# Mutating a nanobody against a Limnothrix nucleotidyl transferase domain

The target was a polymerase nucleotidyl transferase domain-containing protein from an unclassified Limnothrix, possibly just one domain of it.

Target sequence: MPPLPFDVDRLITLCQAHHVCKIGLFGSMARGEATDNSDIDLVVTFDRPTSLLACIALEQALAAALDRPVDLLTEGAISPYLRNDILSELKIIYDANQDSQKLDFVNHEKIQ

Starting nanobody binder, numbered sequentially along the chain: EVQLVESGGGLVQAGGSLRLSCVASGITIENDYMAWYRQPPGNERDWVATIRGDTTNYADSVKGRFTVSRDNAKNTLYLQMNSLEPEDTATYYCWDSRYQIWGQGTLVTVSS

Predicted structure:
Amino acid sequence: MPPLPFDVDRLITLCQAHHVCKIGLFGSMARGEATDNSDIDLVVTFDRPTSLLACIALEQALAAALDRPVDLLTEGAISPYLRNDILSELKIIYDANQDSQKLDFVNHEKIQ
Amino acid sequence: EVQLVESGGGLVQAGGSLRLSCVASGITIENDYMAWYRQPPGNERDWVATIRGDTTNYADSVKGRFTVSRDNAKNTLYLQMNSLEPEDTATYYCWDSRYQIWGQGTLVTVSS
Repeated sequence: MPPLPFDVDRLITLCQAHHVCKIGLFGSMARGEATDNSDIDLVVTFDRPTSLLACIALEQALAAALDRPVDLLTEGAISPYLRNDILSELKIIYDANQDSQKLDFVNHEKIQ
Repeated sequence: EVQLVESGGGLVQAGGSLRLSCVASGITIENDYMAWYRQPPGNERDWVATIRGDTTNYADSVKGRFTVSRDNAKNTLYLQMNSLEPEDTATYYCWDSRYQIWGQGTLVTVSS
């Protein structure tokens, strides 16, 4: 995966503070097609029940911190029409369950 | 459409055992980050146990007495509860992180 045009460590740190345990990147940035105007498209997993309002708050905090729009989804929020496409291109950039891979930029974990 | 349904609750004497089941429909729970929570009468919903892959974690109050497990073939999460105490009386809820959904709950009453 080519270098990403945003501060990945800052993304991971903010997400961790909001109880995110897994971060997947999709869209143009996952496909290596990002431009200066590309949004950050994320699928996240929380380690505890999280309200819609809390999800929106994290999305807004990420957009502010990374100075570009962020689209933050849980897997359950993905449109059924787009699910297979999004999951097939998903690139895991953080997974708390991975001992030696934490903070690694690119993961090739397959979706089971 | 997408549901978690708990069962197996009931009235049991202190020192007894129960096994709770959480059957998922409309989704496949294999490898999901899932948890059991409980809500004692008049209190907040408390975390009980979590399973992610092969890793399990337990609240201190239930450690050694409760076991969370998953049967992927039956799309079912279990909570085996042994050495039950009156303070274990609560409505027990199953939760799935990926879809951010709860079951309806199953009541466990432990009498002295």

All structures and binding effects described here came from computation, not from measurement.

## Round 1: R98->A and Y99->R

Both mutations fell in the binder's CDR3. R98 formed a salt bridge with target E75 and a backbone-to-backbone hydrogen bond with target G76, while Y99 rested against G76. After the pair of mutations, the binder was predicted to bind about as before, and the starting design remained the current lead.

A98 lost the salt bridge but still touched E75 and kept the backbone bond, which needs no particular side chain. R99 lay near the target's similarly charged R83. Elsewhere, binder D32 came close to E75, another pairing of like charges, and binder R52 gained a backbone hydrogen bond with target N97. Gains and losses may have cancelled.

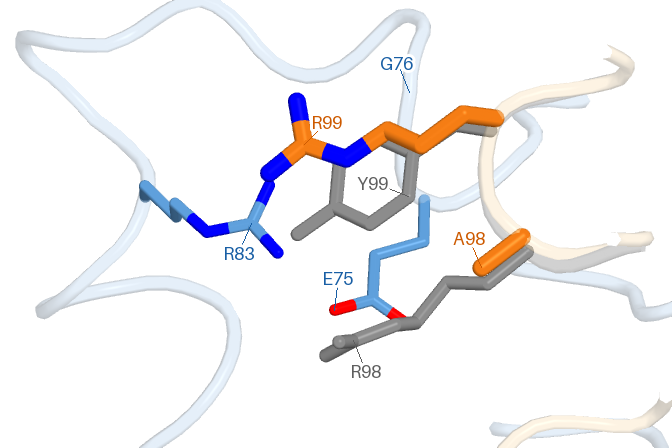
R98->A and Y99->R beside target E75, G76 and R83, with old side chains in gray, new ones in orange and target residues in blue. The close-ups each come from a single predicted structure, whose polar contacts are dashed; a bond that most other predictions lack is treated as absent in the text.

## Round 2: Y33->S and R52->K

Binder Y33, in CDR1, lay against target C21 and D47, and binder R52, in CDR2, touched target N97. For this variant, the predicted strength of binding shrank, and it was dropped.

The complex could not be modelled reliably. Serine gives up most of tyrosine's surface, and lysine has fewer hydrogen-bonding groups than arginine, so either could have been responsible.

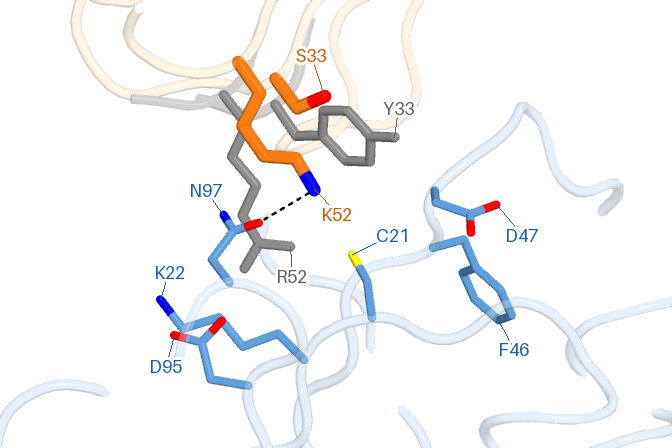
Y33->S and R52->K with target C21, K22, F46, D47, D95 and N97.

## Round 3: S97->D and Y99->R

In CDR3, S97 hydrogen-bonded to the backbone of target F46, and Y99 leaned on target G76. The double change was predicted to hurt binding, so the current lead stood.

No dependable binding arrangement emerged. Because R99 had been tolerated in round 1, albeit with A98, suspicion fell on the aspartate, which cannot donate a hydrogen bond as serine can and would bring negative charge near target D47.

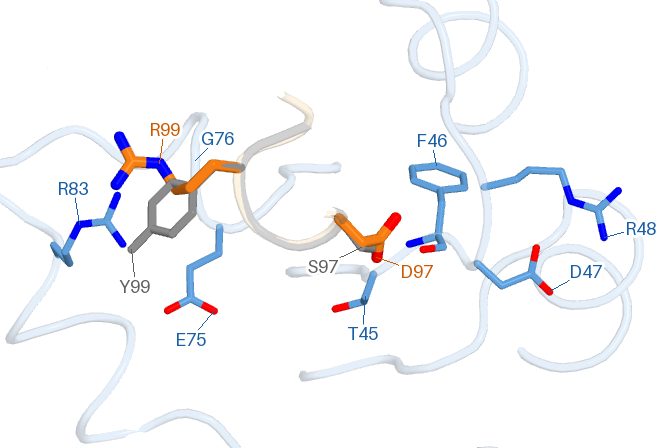
S97->D and Y99->R, laid onto the earlier design's pose, with target T45 to R48, E75, G76 and R83.

## Round 4: Y99->T

This round changed only binder Y99, whose ring covered G76 in a target helix. After Y99->T, the binder was predicted to bind more loosely, and the mutation was not kept.

The variant's placement was uncertain. Glycine leaves the helix backbone exposed for a large side chain to lie on, and threonine was probably too short to use that surface.

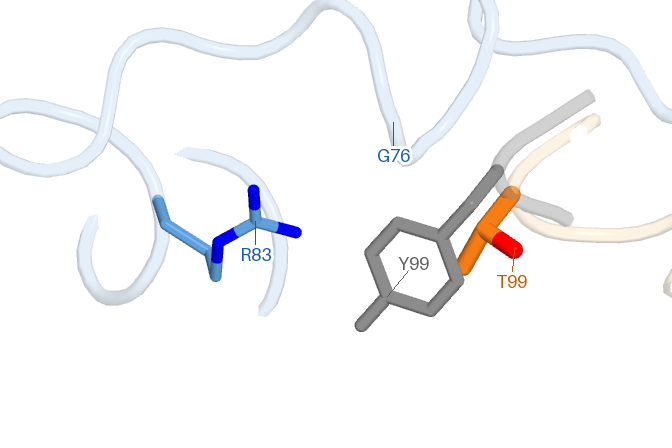
Y99->T beside target G76 and R83.

## Round 5: D54->T

Binder D54, in CDR2, made no lasting contact with the target. For the D54->T variant, the predicted strength of binding persisted, and the current lead was unchanged.

T54 also stayed clear of the target, which probably explained the tolerance. The binder did shift, and its Y99 gained a hydrogen bond to target R83, but without any apparent net benefit.

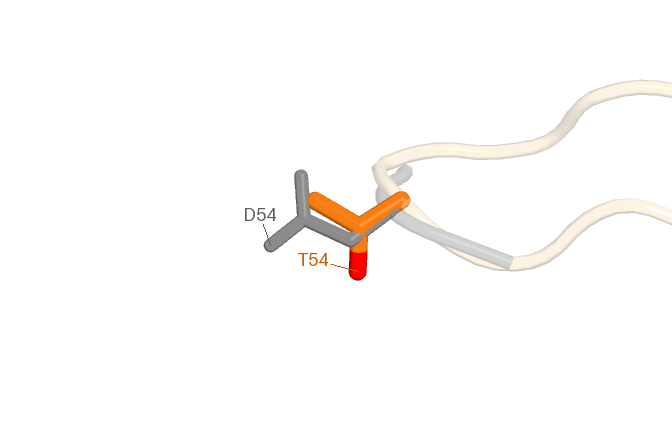
D54->T, with no target residue near enough to be drawn.

## Round 6: Y99->A

Here the binder's ring over target G76 was cut back to a methyl group. The Y99->A change hurt predicted binding and was discarded.

There was no trustworthy model of the complex. As with threonine, a small side chain presumably left the helix surface uncovered.

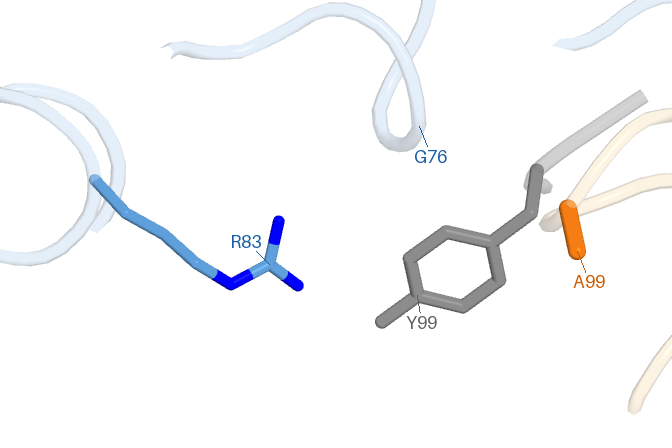
Y99->A beside target G76 and R83.

## Round 7: N31->D and Q100->E

Binder N31, in CDR1, had no stable target contact, whereas Q100, in CDR3, hydrogen-bonded to the backbone of target T50. After both amides became acids, the binder was expected to bind more loosely, and neither mutation was retained.

The variant found no clear position on the target. Glutamate matches glutamine in shape but lacks its hydrogen-bond donor, so it may have broken the link to T50. An effect of D31 could not be excluded.

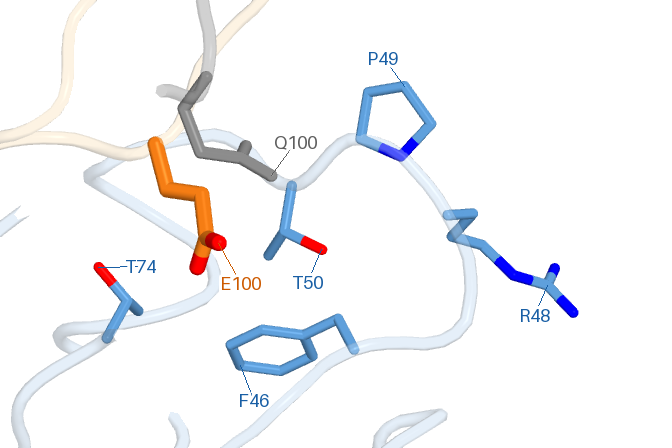
Q100->E with target F46, R48, P49, T50 and T74.

## Round 8: S97->Y

The small side chain of binder S97 reached the backbone of F46, in a target strand. For the S97->Y variant, the expected strength of binding fell, leaving the current lead in place.

How this variant would sit was unresolved. Tyrosine retains a hydroxyl but carries it much farther out, and its ring probably crowded a spot where the two chains ran close together.

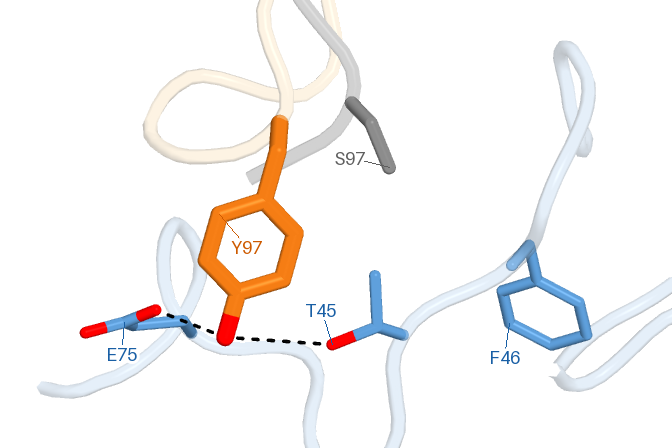
S97->Y with target T45, F46 and E75.

## Round 9: W95->Y

Binder W95, in CDR3, spread across the target loop formed by D47, R48 and P49. The W95->Y change was computed to hurt binding and was rejected.

No convincing complex was obtained. Being aromatic was apparently not enough: tryptophan's broad double ring likely covered this loop in a way that tyrosine could not.

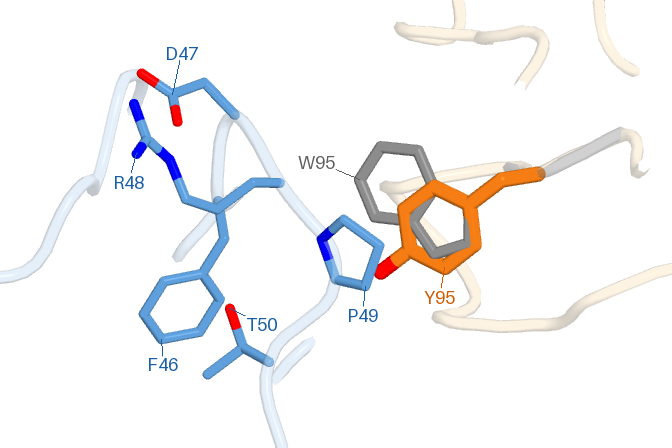
W95->Y, laid onto the earlier design's pose, with target F46 to T50.

## Round 10: Y33->P

Binder Y33 contacted target C21 and D47. After Y33->P, the binder was predicted to bind more loosely, so tyrosine stayed.

The binding geometry was left in doubt. Proline has little reach, restricts the backbone and removes its NH group, so it may have both lost contact and distorted the end of CDR1.

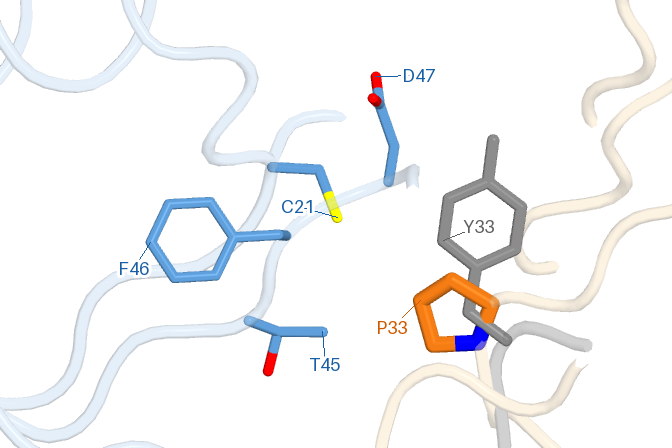
Y33->P with target C21, T45, F46 and D47.

## Round 11: T55->S and Y99->S

Binder T55, in CDR2, only grazed target N97, while binder Y99 sat on target G76. For this variant, the predicted strength of binding declined, and it was set aside.

Again no arrangement could be trusted. Shortening position 99 was the likelier cause, given the threonine and alanine results, although T55->S was not tested separately.

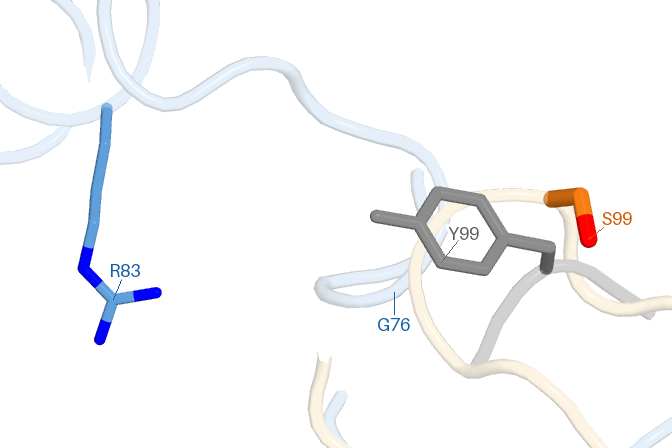
Y99->S beside target G76 and R83.

## Round 12: T28->V and Y33->L

Both positions were in the binder's CDR1. T28 had no regular target contact, and Y33 lay on target C21 and D47. The double change was predicted to help binding greatly, and the variant became the current lead, carrying both mutations forward.

The binder settled into a shifted position, with L33 against D47 but no longer against C21. V28 remained away from the target. A compact, nonpolar leucine may have allowed a closer fit than the long tyrosine, but this round alone could not divide the credit.

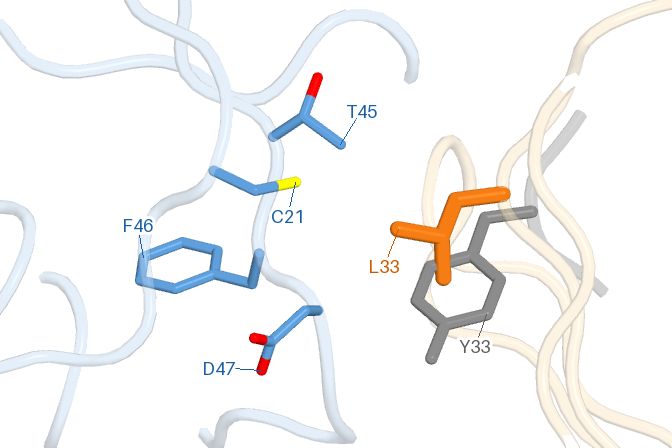
Y33->L with target C21, T45, F46 and D47.

## Round 13: Y99->L

In the current lead, binder Y99 still covered target G76. After Y99->L, the binder was expected to bind more loosely, and tyrosine was retained.

L99 touched G76 too, so the contacts did not explain the loss. Leucine may simply have offered less reach and flat surface. Among the replacements, only arginine, also long and flat at its tip, had appeared in a variant that held its ground.

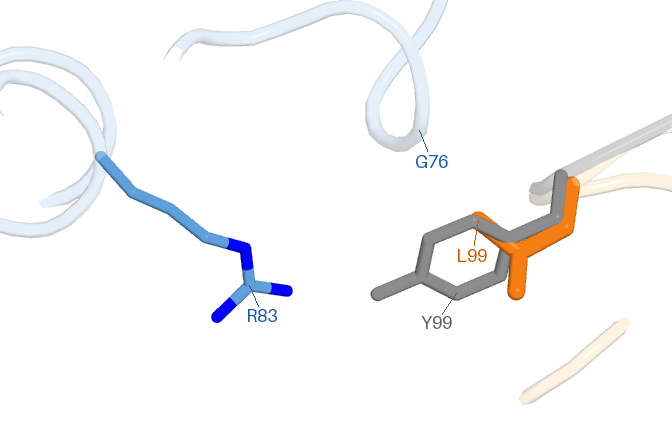
Y99->L beside target G76 and R83.

## Round 14: R98->A

Binder R98 had its salt bridge with target E75 and its backbone bond with G76, but it now also lay near the target's positive R83. For the R98->A variant, the predicted strength of binding grew, and it became the current lead.

A98 kept the G76 bond and added a backbone hydrogen bond with target T74. Relief from R83 and a closer backbone approach plausibly outweighed both the lost salt bridge and the new proximity of binder D32 to E75. In round 1 the same mutation had come with Y33 and with an arginine at 99 near R83, either of which might have masked a benefit.

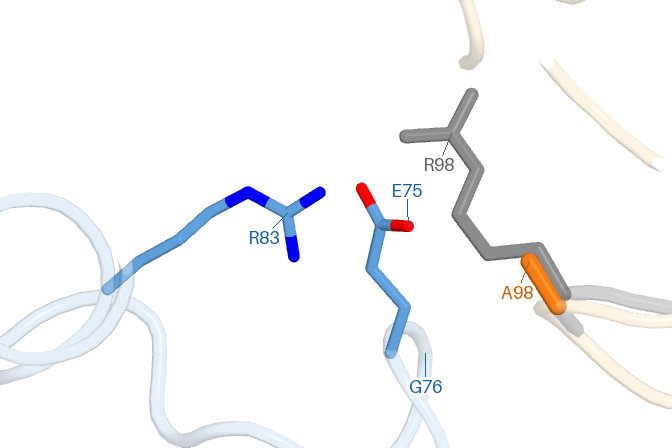
R98->A beside target E75, G76 and R83.

## Round 15: L33->F and W95->E

Binder L33 now nestled against target T45 and D47, and binder W95 lay across target D47, R48 and P49. The combined change was predicted to hurt binding severely and was not adopted.

The complex had no well-defined arrangement. Glutamate removed the broad ring and would have placed an acid near D47, while phenylalanine returned aromatic bulk to position 33. Either or both could have done the damage.

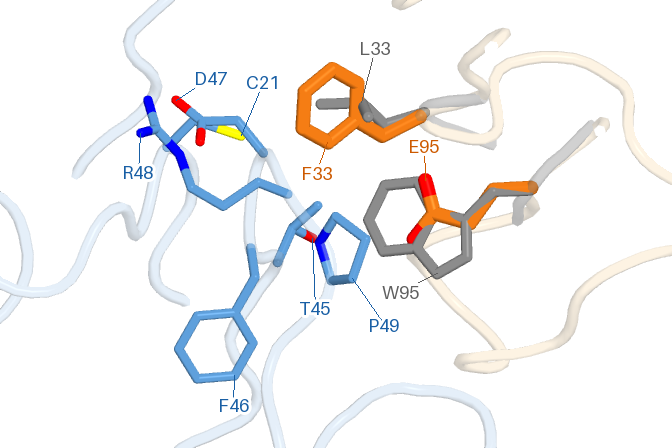
L33->F and W95->E, laid onto the earlier design's pose, with target C21 and T45 to P49.

## Round 16: L33->Y

This mutation restored the binder's original tyrosine where leucine touched target T45 and D47, leaving V28 and A98 in place. After L33->Y, the binder was predicted to bind far more loosely, so leucine stayed.

Y33 returned to C21 and D47, the binder shifted, and A98 lost its backbone bond with target T74. The reversal isolated position 33 and suggested that leucine had supplied much of the gain in round 12. It seemingly set how the whole binder sat, affecting even CDR3.

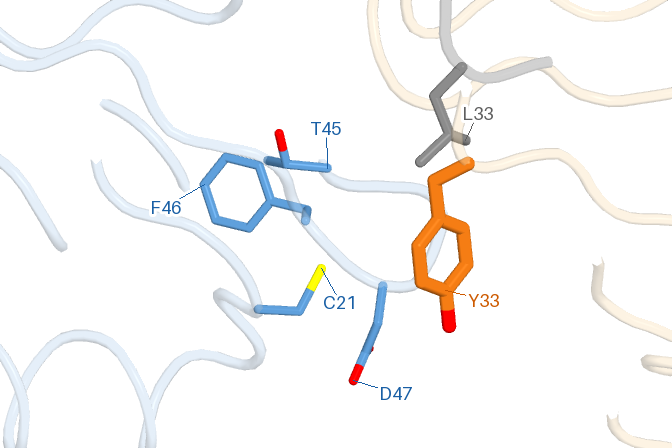
L33->Y with target C21, T45, F46 and D47.

## Round 17: L33->I

Binder L33, against target T45 and D47, was exchanged for its isomer. For the L33->I variant, the predicted strength of binding shrank sharply, and the current lead held.

I33 only brushed target C21, T45 and F46. Binder A98 moved against target E75 and again lost its bond with T74. Isoleucine has leucine's size and nonpolar character but branches nearer the backbone, so shape was probably decisive.

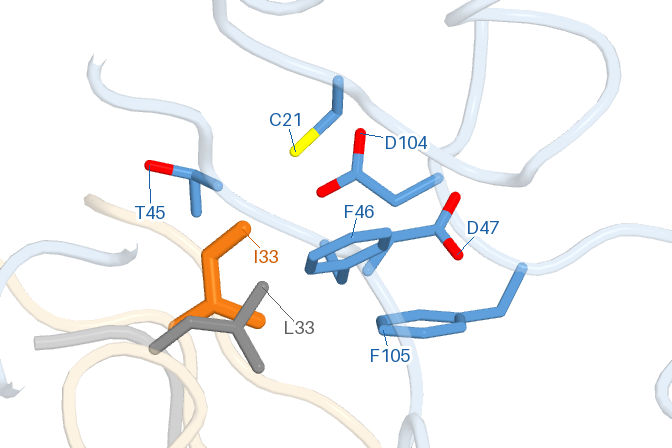
L33->I with target C21, T45, F46, D47, D104 and F105.

## Round 18: L33->R

A long, positive side chain replaced the binder's leucine beside target T45 and D47. The L33->R change was expected to hurt binding badly, and it was dropped.

No credible placement was found. Although D47 offered an opposite charge, arginine was probably too long and too polar for a spot that suited leucine's shape.

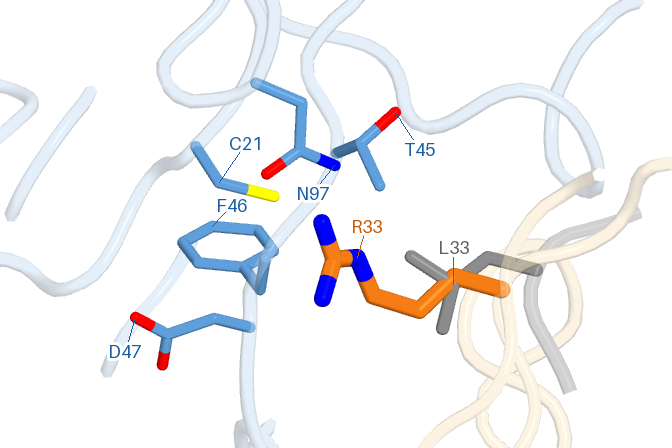
L33->R with target C21, T45, F46, D47 and N97.

## Round 19: R52->N

In the current lead, binder R52 in CDR2 touched target K22 and N97 and formed a salt bridge with target D95, though K22 shared its positive charge. After R52->N, the binder was predicted to bind more tightly, and the mutation was kept.

N52 rested against N97 and made a backbone hydrogen bond with it. Much as in round 14, escaping a like charge and gaining a short-range bond appeared to be worth more than a salt bridge.

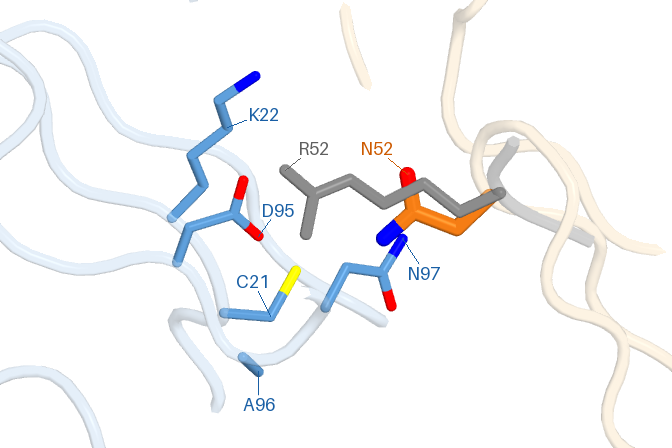
R52->N with target C21, K22, D95, A96 and N97.

## The resulting design

The best design overall carried T28->V, Y33->L, R52->N and R98->A. It was predicted to bind far more strongly than the starting nanobody, with a confidently modelled interface.

Final sequence: EVQLVESGGGLVQAGGSLRLSCVASGIVIENDLMAWYRQPPGNERDWVATINGDTTNYADSVKGRFTVSRDNAKNTLYLQMNSLEPEDTATYYCWDSAYQIWGQGTLVTVSS

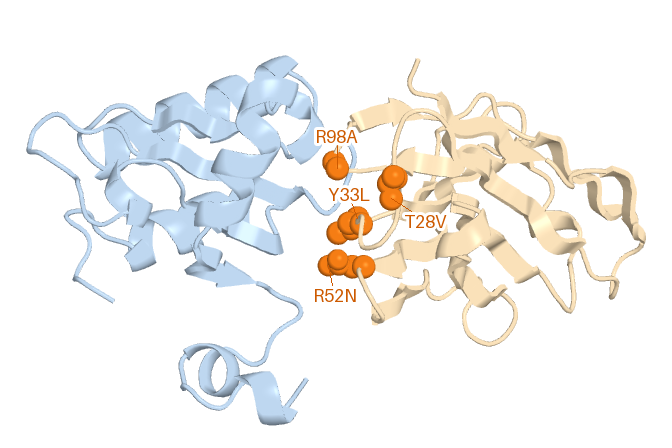
The whole final complex, with the target in pale blue, the binder in pale orange and the side chains that differ from the start as orange spheres.

## What this target wants from a binder

The predictions favored broad aromatic cover for the target loop from D47 to P49, supplied by binder W95, with framework Y37 and W102 against P49. On either side, binder S97 and Q100 hydrogen-bonded to the backbone of target F46 and T50. A smaller ring at 95 or a bulky one at 97 weakened predicted binding, as did every variant with an acid at 95, 97 or 100, though those acids always came with another mutation.

Against target T45 and D47, the predictions favored leucine specifically at binder position 33, with tyrosine, isoleucine and arginine all far behind. Over target G76 they favored keeping the large, flat Y99 and avoiding small or aliphatic replacements.

At binder positions 52 and 98, they favored short, uncharged residues: asparagine against target N97, and alanine allowing backbone bonds with target T74 and G76. Arginine was less suitable at both, probably because each acidic partner on the target had a positive neighbor, K22 near D95 and R83 near E75.